# Helix against helix on a putative pterin-4-alpha-carbinolamine dehydratase

This site on a putative bacterial pterin-4-alpha-carbinolamine dehydratase is largely helical and nonpolar, with threonines among its hydrophobic residues and charged groups along one edge. The chemical problem is to cover the greasy surface closely while accommodating its polar neighbors, here with a 94-residue minibinder.

Target sequence: MTRRRLLDEHEIDELVEAHPRWRREGDRLVAVFDFADFTAAFAWMTAVALISERLDHHPDWSNSWNHVEVRLSTHSAGGVTDLDRAWVDAVEALELTPRT

Starting binder: SEIERAFREFEEFLKRLFKERKQKLPGEMALGRLYGLRALVAQQDREQALENVAIMKKAFRSFFEALAPQLKGAEEGIRKSDEFLDNLARLLRQ

Computed backbone of the complex, before any changes:
Amino acid sequence: MTRRRLLDEHEIDELVEAHPRWRREGDRLVAVFDFADFTAAFAWMTAVALISERLDHHPDWSNSWNHVEVRLSTHSAGGVTDLDRAWVDAVEALELTPRT
Amino acid sequence: SEIERAFREFEEFLKRLFKERKQKLPGEMALGRLYGLRALVAQQDREQALENVAIMKKAFRSFFEALAPQLKGAEEGIRKSDEFLDNLARLLRQ
């Protein structure tokens, strides 16, 4: 199910409270993940890529060795939507634990 | 379980295939792919897991095809990844 409804500030606050790695930065959600090594980072990125393909919703992200930075929004809607929330919820449910 | 054994056997194959120092990065990428898939298969329903297996079959094939100029076992890698992922799909359908 694809959603494009903008979240209100209350909903964004609840999302960030539920997932403390994430913060609001303007019209985007941002998170940083550090892993034990590159294999762990790439395992997480692989699982996230598969989630992203299933949701047809992909982050702007970068990786350097064990470090991954993620920026997420629904560009066509101009902000953070329920699809972004679904993506964050799915990714944070992964049992591939970053160090932070 | 048969699924856990399938993952373990393919993991061992990947570790053997990429044991040389110059193969460290592609080995890490291969193992990362496997571990990411394993995590999702363990927590998703059958239809989601099968969808991910199909995606990863294409991903492993493309990965080994890209490595063929510099990896002696790339053709075996394609064959073994196909066998593993076909077997995994069969087990998930049971």

All structures and binding effects described here are computed, not measured. The binder's second helix runs from target Phe38 and Phe42 to the loop at Leu94 and Leu96, while its third covers target Thr46, Leu50 and Arg54. Each step alters the best binder so far, called the incumbent.

## 1. Position 52

With serine in place of Asn52, predicted binding is about the same. Either small polar side chain rests against target Leu50. Binder Ile55 gains contact with target Glu53, while binder Gln43 loses its hydrogen bond to the backbone of target Ala93. The starting design remains the incumbent.

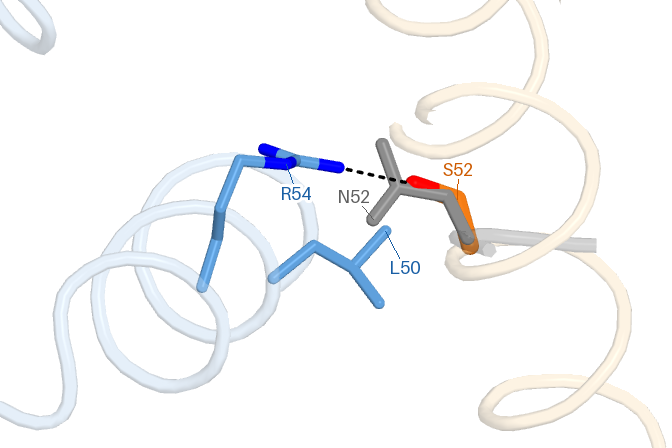
Serine in place of Asn52 near target Leu50 and Arg54, with the old side chain gray, the new one orange and target residues blue. Dashes in these pictures mark polar contacts in a single prediction; only those that persist from model to model count as bonds in the text.

## 2. Position 63

Histidine in place of Phe63 is predicted to make the design bind more tightly, and it is kept. Neither ring in the third helix touches the target consistently, so contacts do not explain the gain.

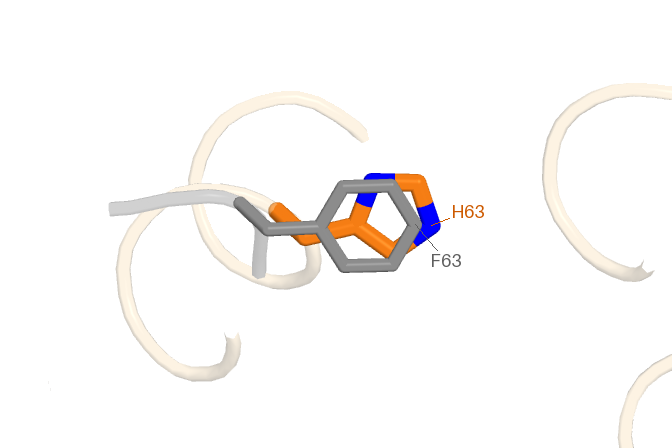
Histidine in place of Phe63, with no target residue near enough to draw.

## 3. Position 56

Phenylalanine in place of Met56 sends computed binding sharply down. The ring still meets target Thr46 and Leu50, but binder Leu40 loses touch with target Ile51. A rigid aromatic group may prop the helices apart where methionine can bend. Methionine stays.

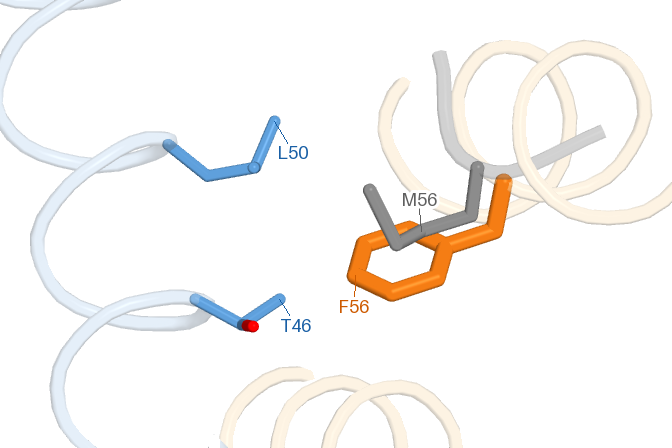
Phenylalanine in place of Met56, beside target Thr46 and Leu50.

## 4. Positions 28, 43 and 48

With threonine in place of Glu28, isoleucine in place of Gln43 and tryptophan in place of Gln48, predicted binding is far weaker. No reliable binding arrangement emerges. The original residues met target Phe38, the Glu95 backbone and Arg54, respectively. Isoleucine cannot make glutamine's side-chain hydrogen bond, but any of the changes could be responsible, and all are discarded.

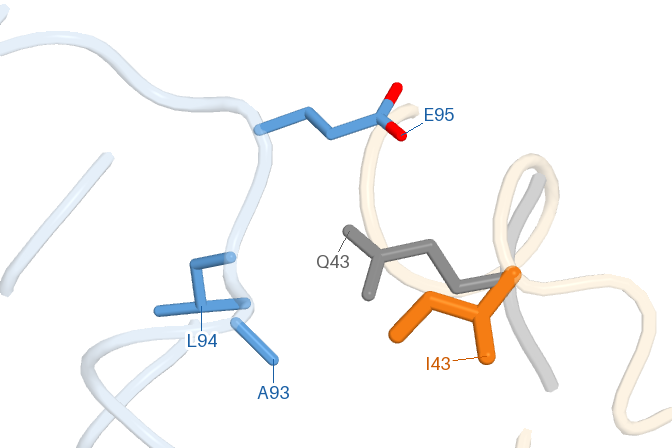
Isoleucine in place of Gln43, overlaid on the earlier pose near target Ala93, Leu94 and Glu95.

## 5. Positions 28, 52 and 56

Glutamine in place of Glu28, serine in place of Asn52 and leucine in place of Met56 together strengthen predicted binding. Gln28 still lies against target Phe38, now without a charge, and Leu56 covers target Thr46 and Leu50 with a compact aliphatic group. Ser52 only grazes Leu50, and binder Gln43 loses its bond to target Glu95. Serine alone made little difference earlier, hinting at the other changes, but their shares cannot be separated. This variant becomes the incumbent.

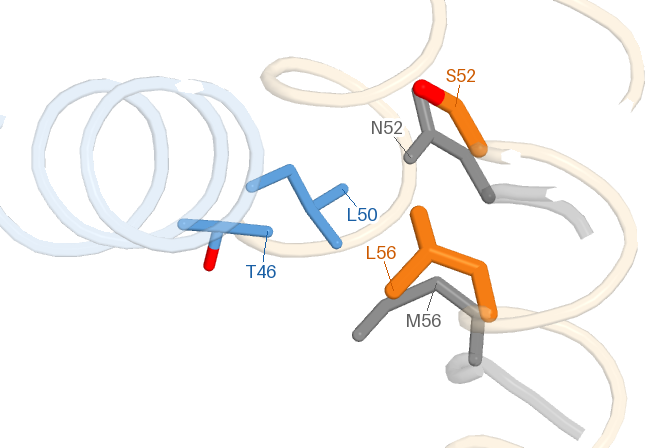
Leucine in place of Met56 and serine in place of Asn52, with target Thr46 and Leu50.

## 6. Positions 28, 32 and 39

Given tyrosine in place of Gln28, methionine in place of Gly32 and phenylalanine in place of Ala39, the design is far less likely to bind, by the model. Its placement becomes uncertain. Binder Gly32 skimmed target Thr39, Phe42, Ala43 and Thr46, and Ala39 sat against target Leu96. Every replacement is larger, so crowding is plausible. None is kept.

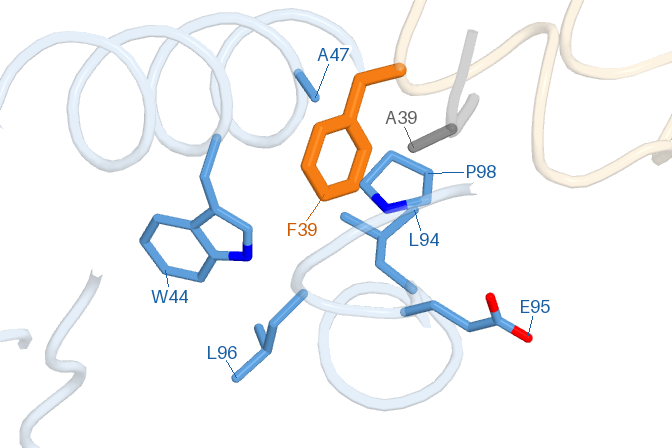
Phenylalanine in place of Ala39, near target Trp44, Leu94 and Leu96.

## 7. Positions 29, 33 and 47

Computed binding goes down with alanine in place of Met29, lysine in place of Arg33 and aspartate in place of Glu47. Ala29 and Lys33 still touch target Phe42, but lysine lacks arginine's contact with target Thr46. Position 47 makes no lasting contact either way. Shorter side chains may cover this patch less well, despite contacts gained by binder Gln43, Ser52 and Ile55. The incumbent stands.

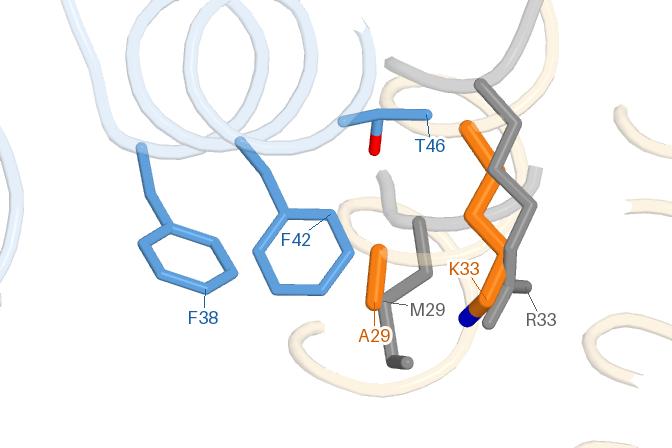
Lysine in place of Arg33 and alanine in place of Met29, with target Phe38, Phe42 and Thr46.

## 8. Position 55

Valine in place of Ile55 leaves predicted binding essentially level. Both branched side chains reach target Leu50, so the extra carbon seems dispensable. Isoleucine is retained.

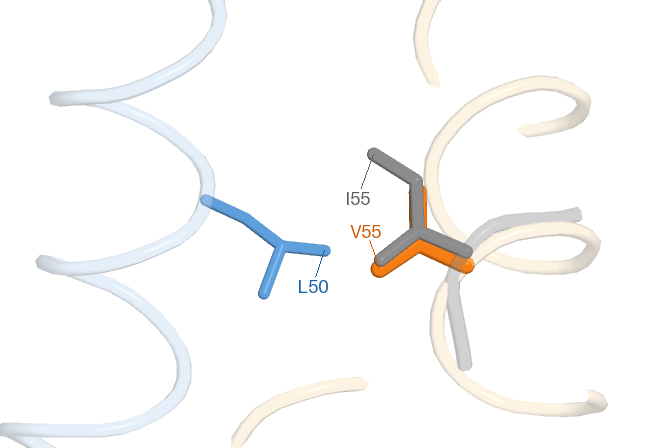
Valine in place of Ile55, beside target Leu50.

## 9. Positions 35, 43 and 51

With tryptophan in place of Tyr35, glutamate in place of Gln43 and asparagine in place of Glu51, the binder is predicted to bind much more weakly. The model cannot place it with confidence. In the incumbent, Tyr35 lies on target Thr39, Gln43 hydrogen-bonds to the backbone of target Ala90, and Glu51 forms a salt bridge with target Arg54. The changes add bulk, remove a hydrogen-bond donor and remove a charge; any could matter. The set is dropped.

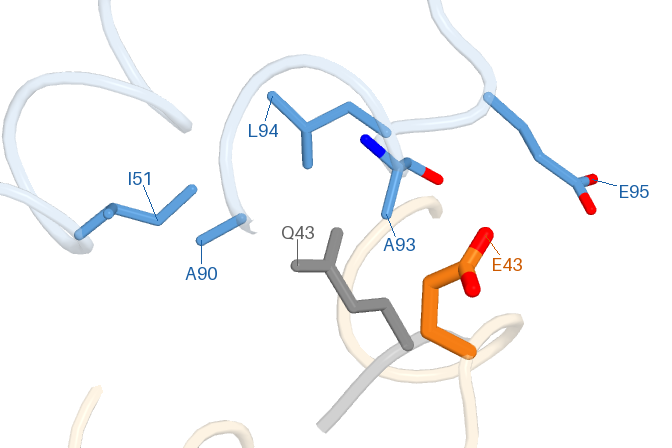
Glutamate in place of Gln43, overlaid on the earlier pose near target Ala90, Ala93 and Glu95.

## 10. Positions 33, 35 and 51

Tyrosine in place of Arg33, serine in place of Tyr35 and aspartate in place of Glu51 greatly weaken predicted binding. Asp51 preserves the salt bridge to target Arg54. However, Ser35 leaves target Thr39 and only brushes Ala43 and Leu96, while Tyr33 keeps target Phe42 but not Thr46, which binder Leu56 also loses. Exposing these threonines may outweigh new contacts from binder Ser52 and Ile55. Nothing is carried forward.

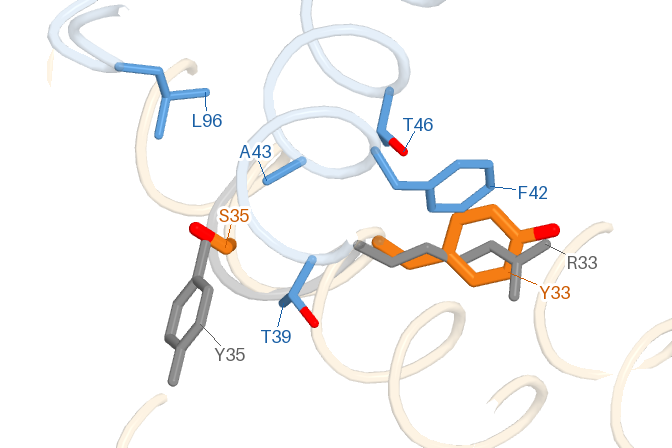
Tyrosine in place of Arg33 and serine in place of Tyr35, near target Thr39, Phe42 and Thr46.

## 11. Positions 28, 39 and 55

The model makes binding much less likely with glutamate in place of Gln28, leucine in place of Ala39 and valine in place of Ile55. It finds no dependable pose. Valine was tolerated alone, and earlier incumbents carried glutamate against target Phe38. Suspicion therefore falls on binder Leu39, perhaps too large to sit beside target Leu96. The incumbent is unchanged.

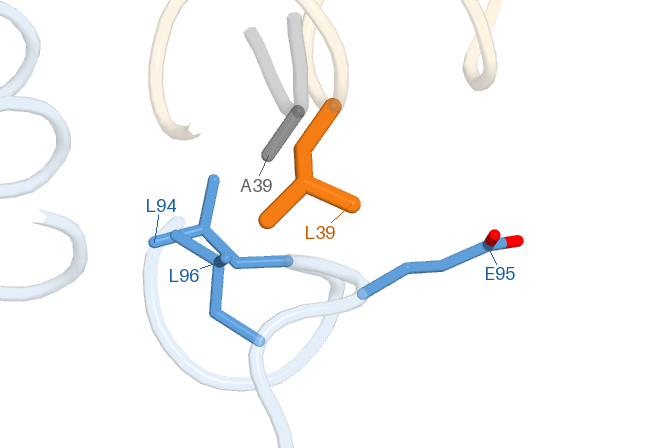
Leucine in place of Ala39, overlaid on the earlier pose near target Leu94, Glu95 and Leu96.

## 12. Position 35

Phenylalanine in place of Tyr35 lowers computed binding steeply. The ring still rests on target Thr39, and binder Ser52 even settles against target Leu50. The missing hydroxyl evidently matters to the prediction, although the contacts do not show why. Tyrosine stays.

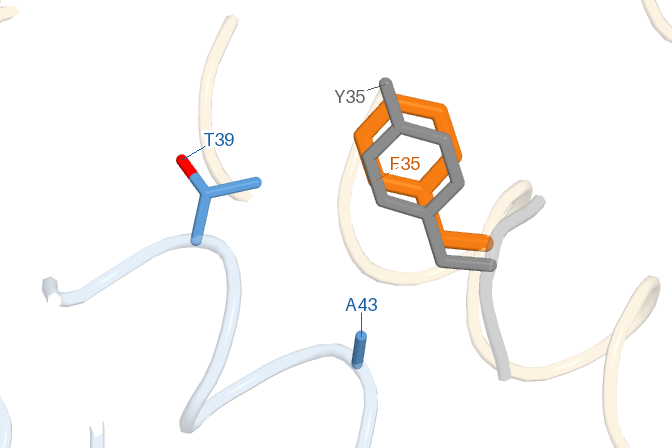
Phenylalanine in place of Tyr35, with target Thr39 and Ala43.

## 13. Position 51

With arginine in place of Glu51, predicted binding is much weaker. The acid that paired with target Arg54 becomes a like charge, and repulsion may explain why no convincing complex forms. Glutamate is retained.

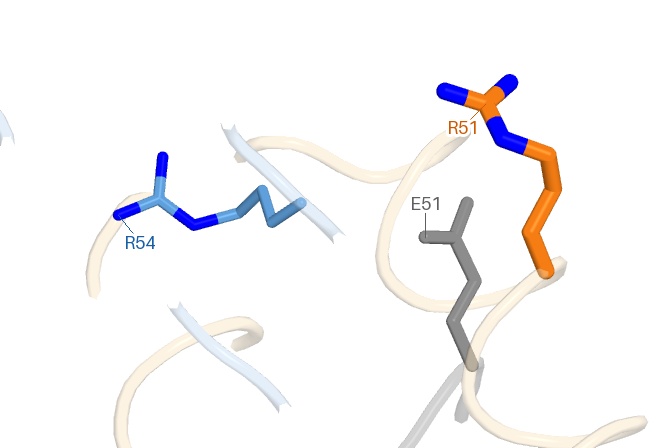
Arginine in place of Glu51, near target Arg54.

## 14. Position 47

Tyrosine in place of Glu47 has little effect on computed binding. Neither side chain engages the target steadily, which probably explains the tolerance for such different chemistry. The incumbent keeps glutamate.

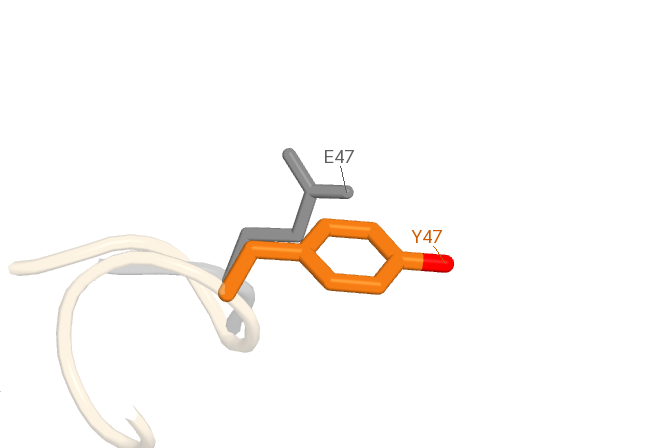
Tyrosine in place of Glu47, with no target residue close enough to show.

## 15. Position 25

With glutamine in place of Leu25, the design is predicted to bind more tightly. Contact with target Phe38 persists, and binder Ser52 sits more closely against target Leu50. At this end of the interface, glutamine may lay its methylenes on the ring while its amide stays in water. The variant becomes the incumbent.

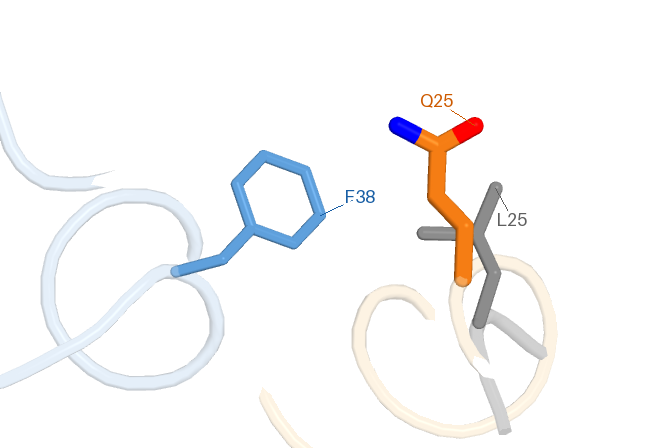
Glutamine in place of Leu25, beside target Phe38.

## 16. Position 29

Serine in place of Met29 makes computed binding fall sharply. Methionine spans target Phe38 and Phe42, whereas serine reaches only Phe42, and binder Arg33 loses target Thr46. Like the earlier alanine variant, this suggests that the aromatic patch needs a long nonpolar partner. Methionine remains.

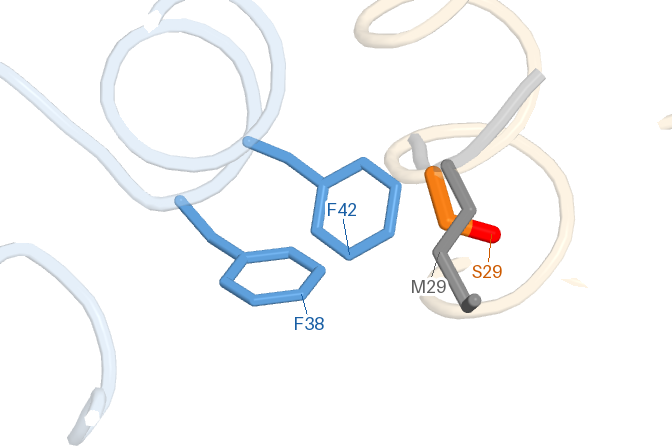
Serine in place of Met29, with target Phe38 and Phe42.

## 17. Position 52

With lysine in place of Ser52, the design is far less likely to bind, by the model. No trustworthy pose remains. Serine and asparagine both fit against target Leu50, so a long, charged chain may be hard to accommodate there. Serine stays.

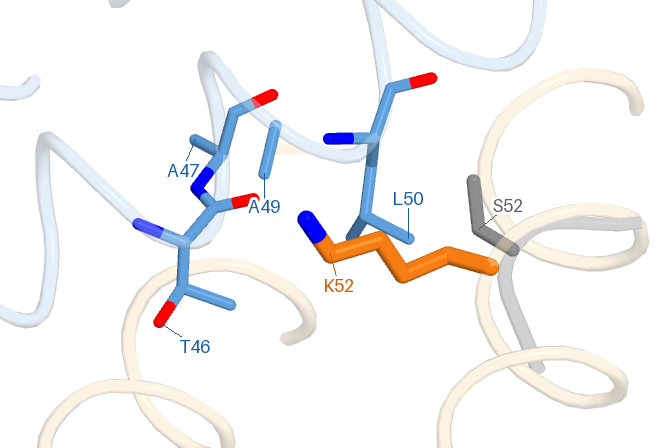
Lysine in place of Ser52, overlaid on the earlier pose near target Thr46, Ala47 and Leu50.

## What the target asks of a binder

The best design is the incumbent from step 15, carrying Gln25, Gln28, Ser52, Leu56 and His63. Its predicted binding is far stronger than the starting design's, and its interface is modelled with confidence.

Final binder: SEIERAFREFEEFLKRLFKERKQKQPGQMALGRLYGLRALVAQQDREQALESVAILKKAFRSHFEALAPQLKGAEEGIRKSDEFLDNLARLLRQ

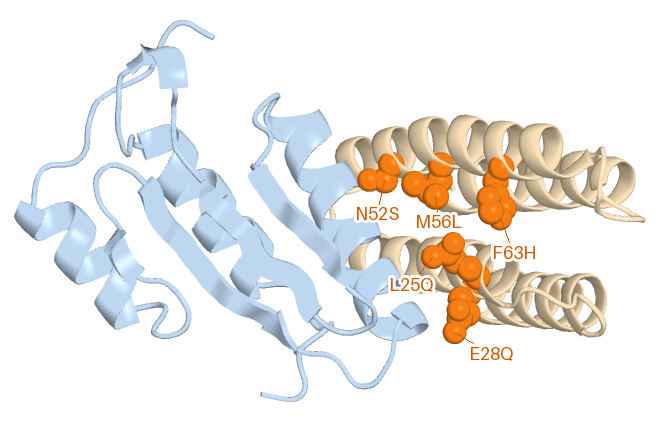
The final complex, with the target pale blue, the binder pale orange and side chains that differ from the start as orange spheres.

The predictions favor aliphatic side chains over the nonpolar center: binder Met29 across target Phe38 and Phe42, and Leu56 on target Thr46 and Leu50. Binder Leu40, never varied, meets target Ala47, Leu50, Ile51 and Leu94, while isoleucine or valine serves at position 55. Small residues appear best at binder positions 32, 39 and 52, although the first two were changed only in combination.

Around this center, the model favors glutamines at binder positions 25 and 28 beside target Phe38, Arg33 reaching target Phe42 and Thr46, and Tyr35, hydroxyl included, on target Thr39. Binder Gln43 hydrogen-bonds to the backbone of target Ala93 and Glu95, and Gln48 lies against target Arg54. Glutamate is preferred to arginine at position 51, although its salt bridge is not a steady feature of the final complex. Histidine is favored at position 63 for reasons the contacts leave open.

The predictions argue against phenylalanine at binder positions 35 and 56, a short side chain at 29, positive charge at 51 or 52, and probably bulk at 39.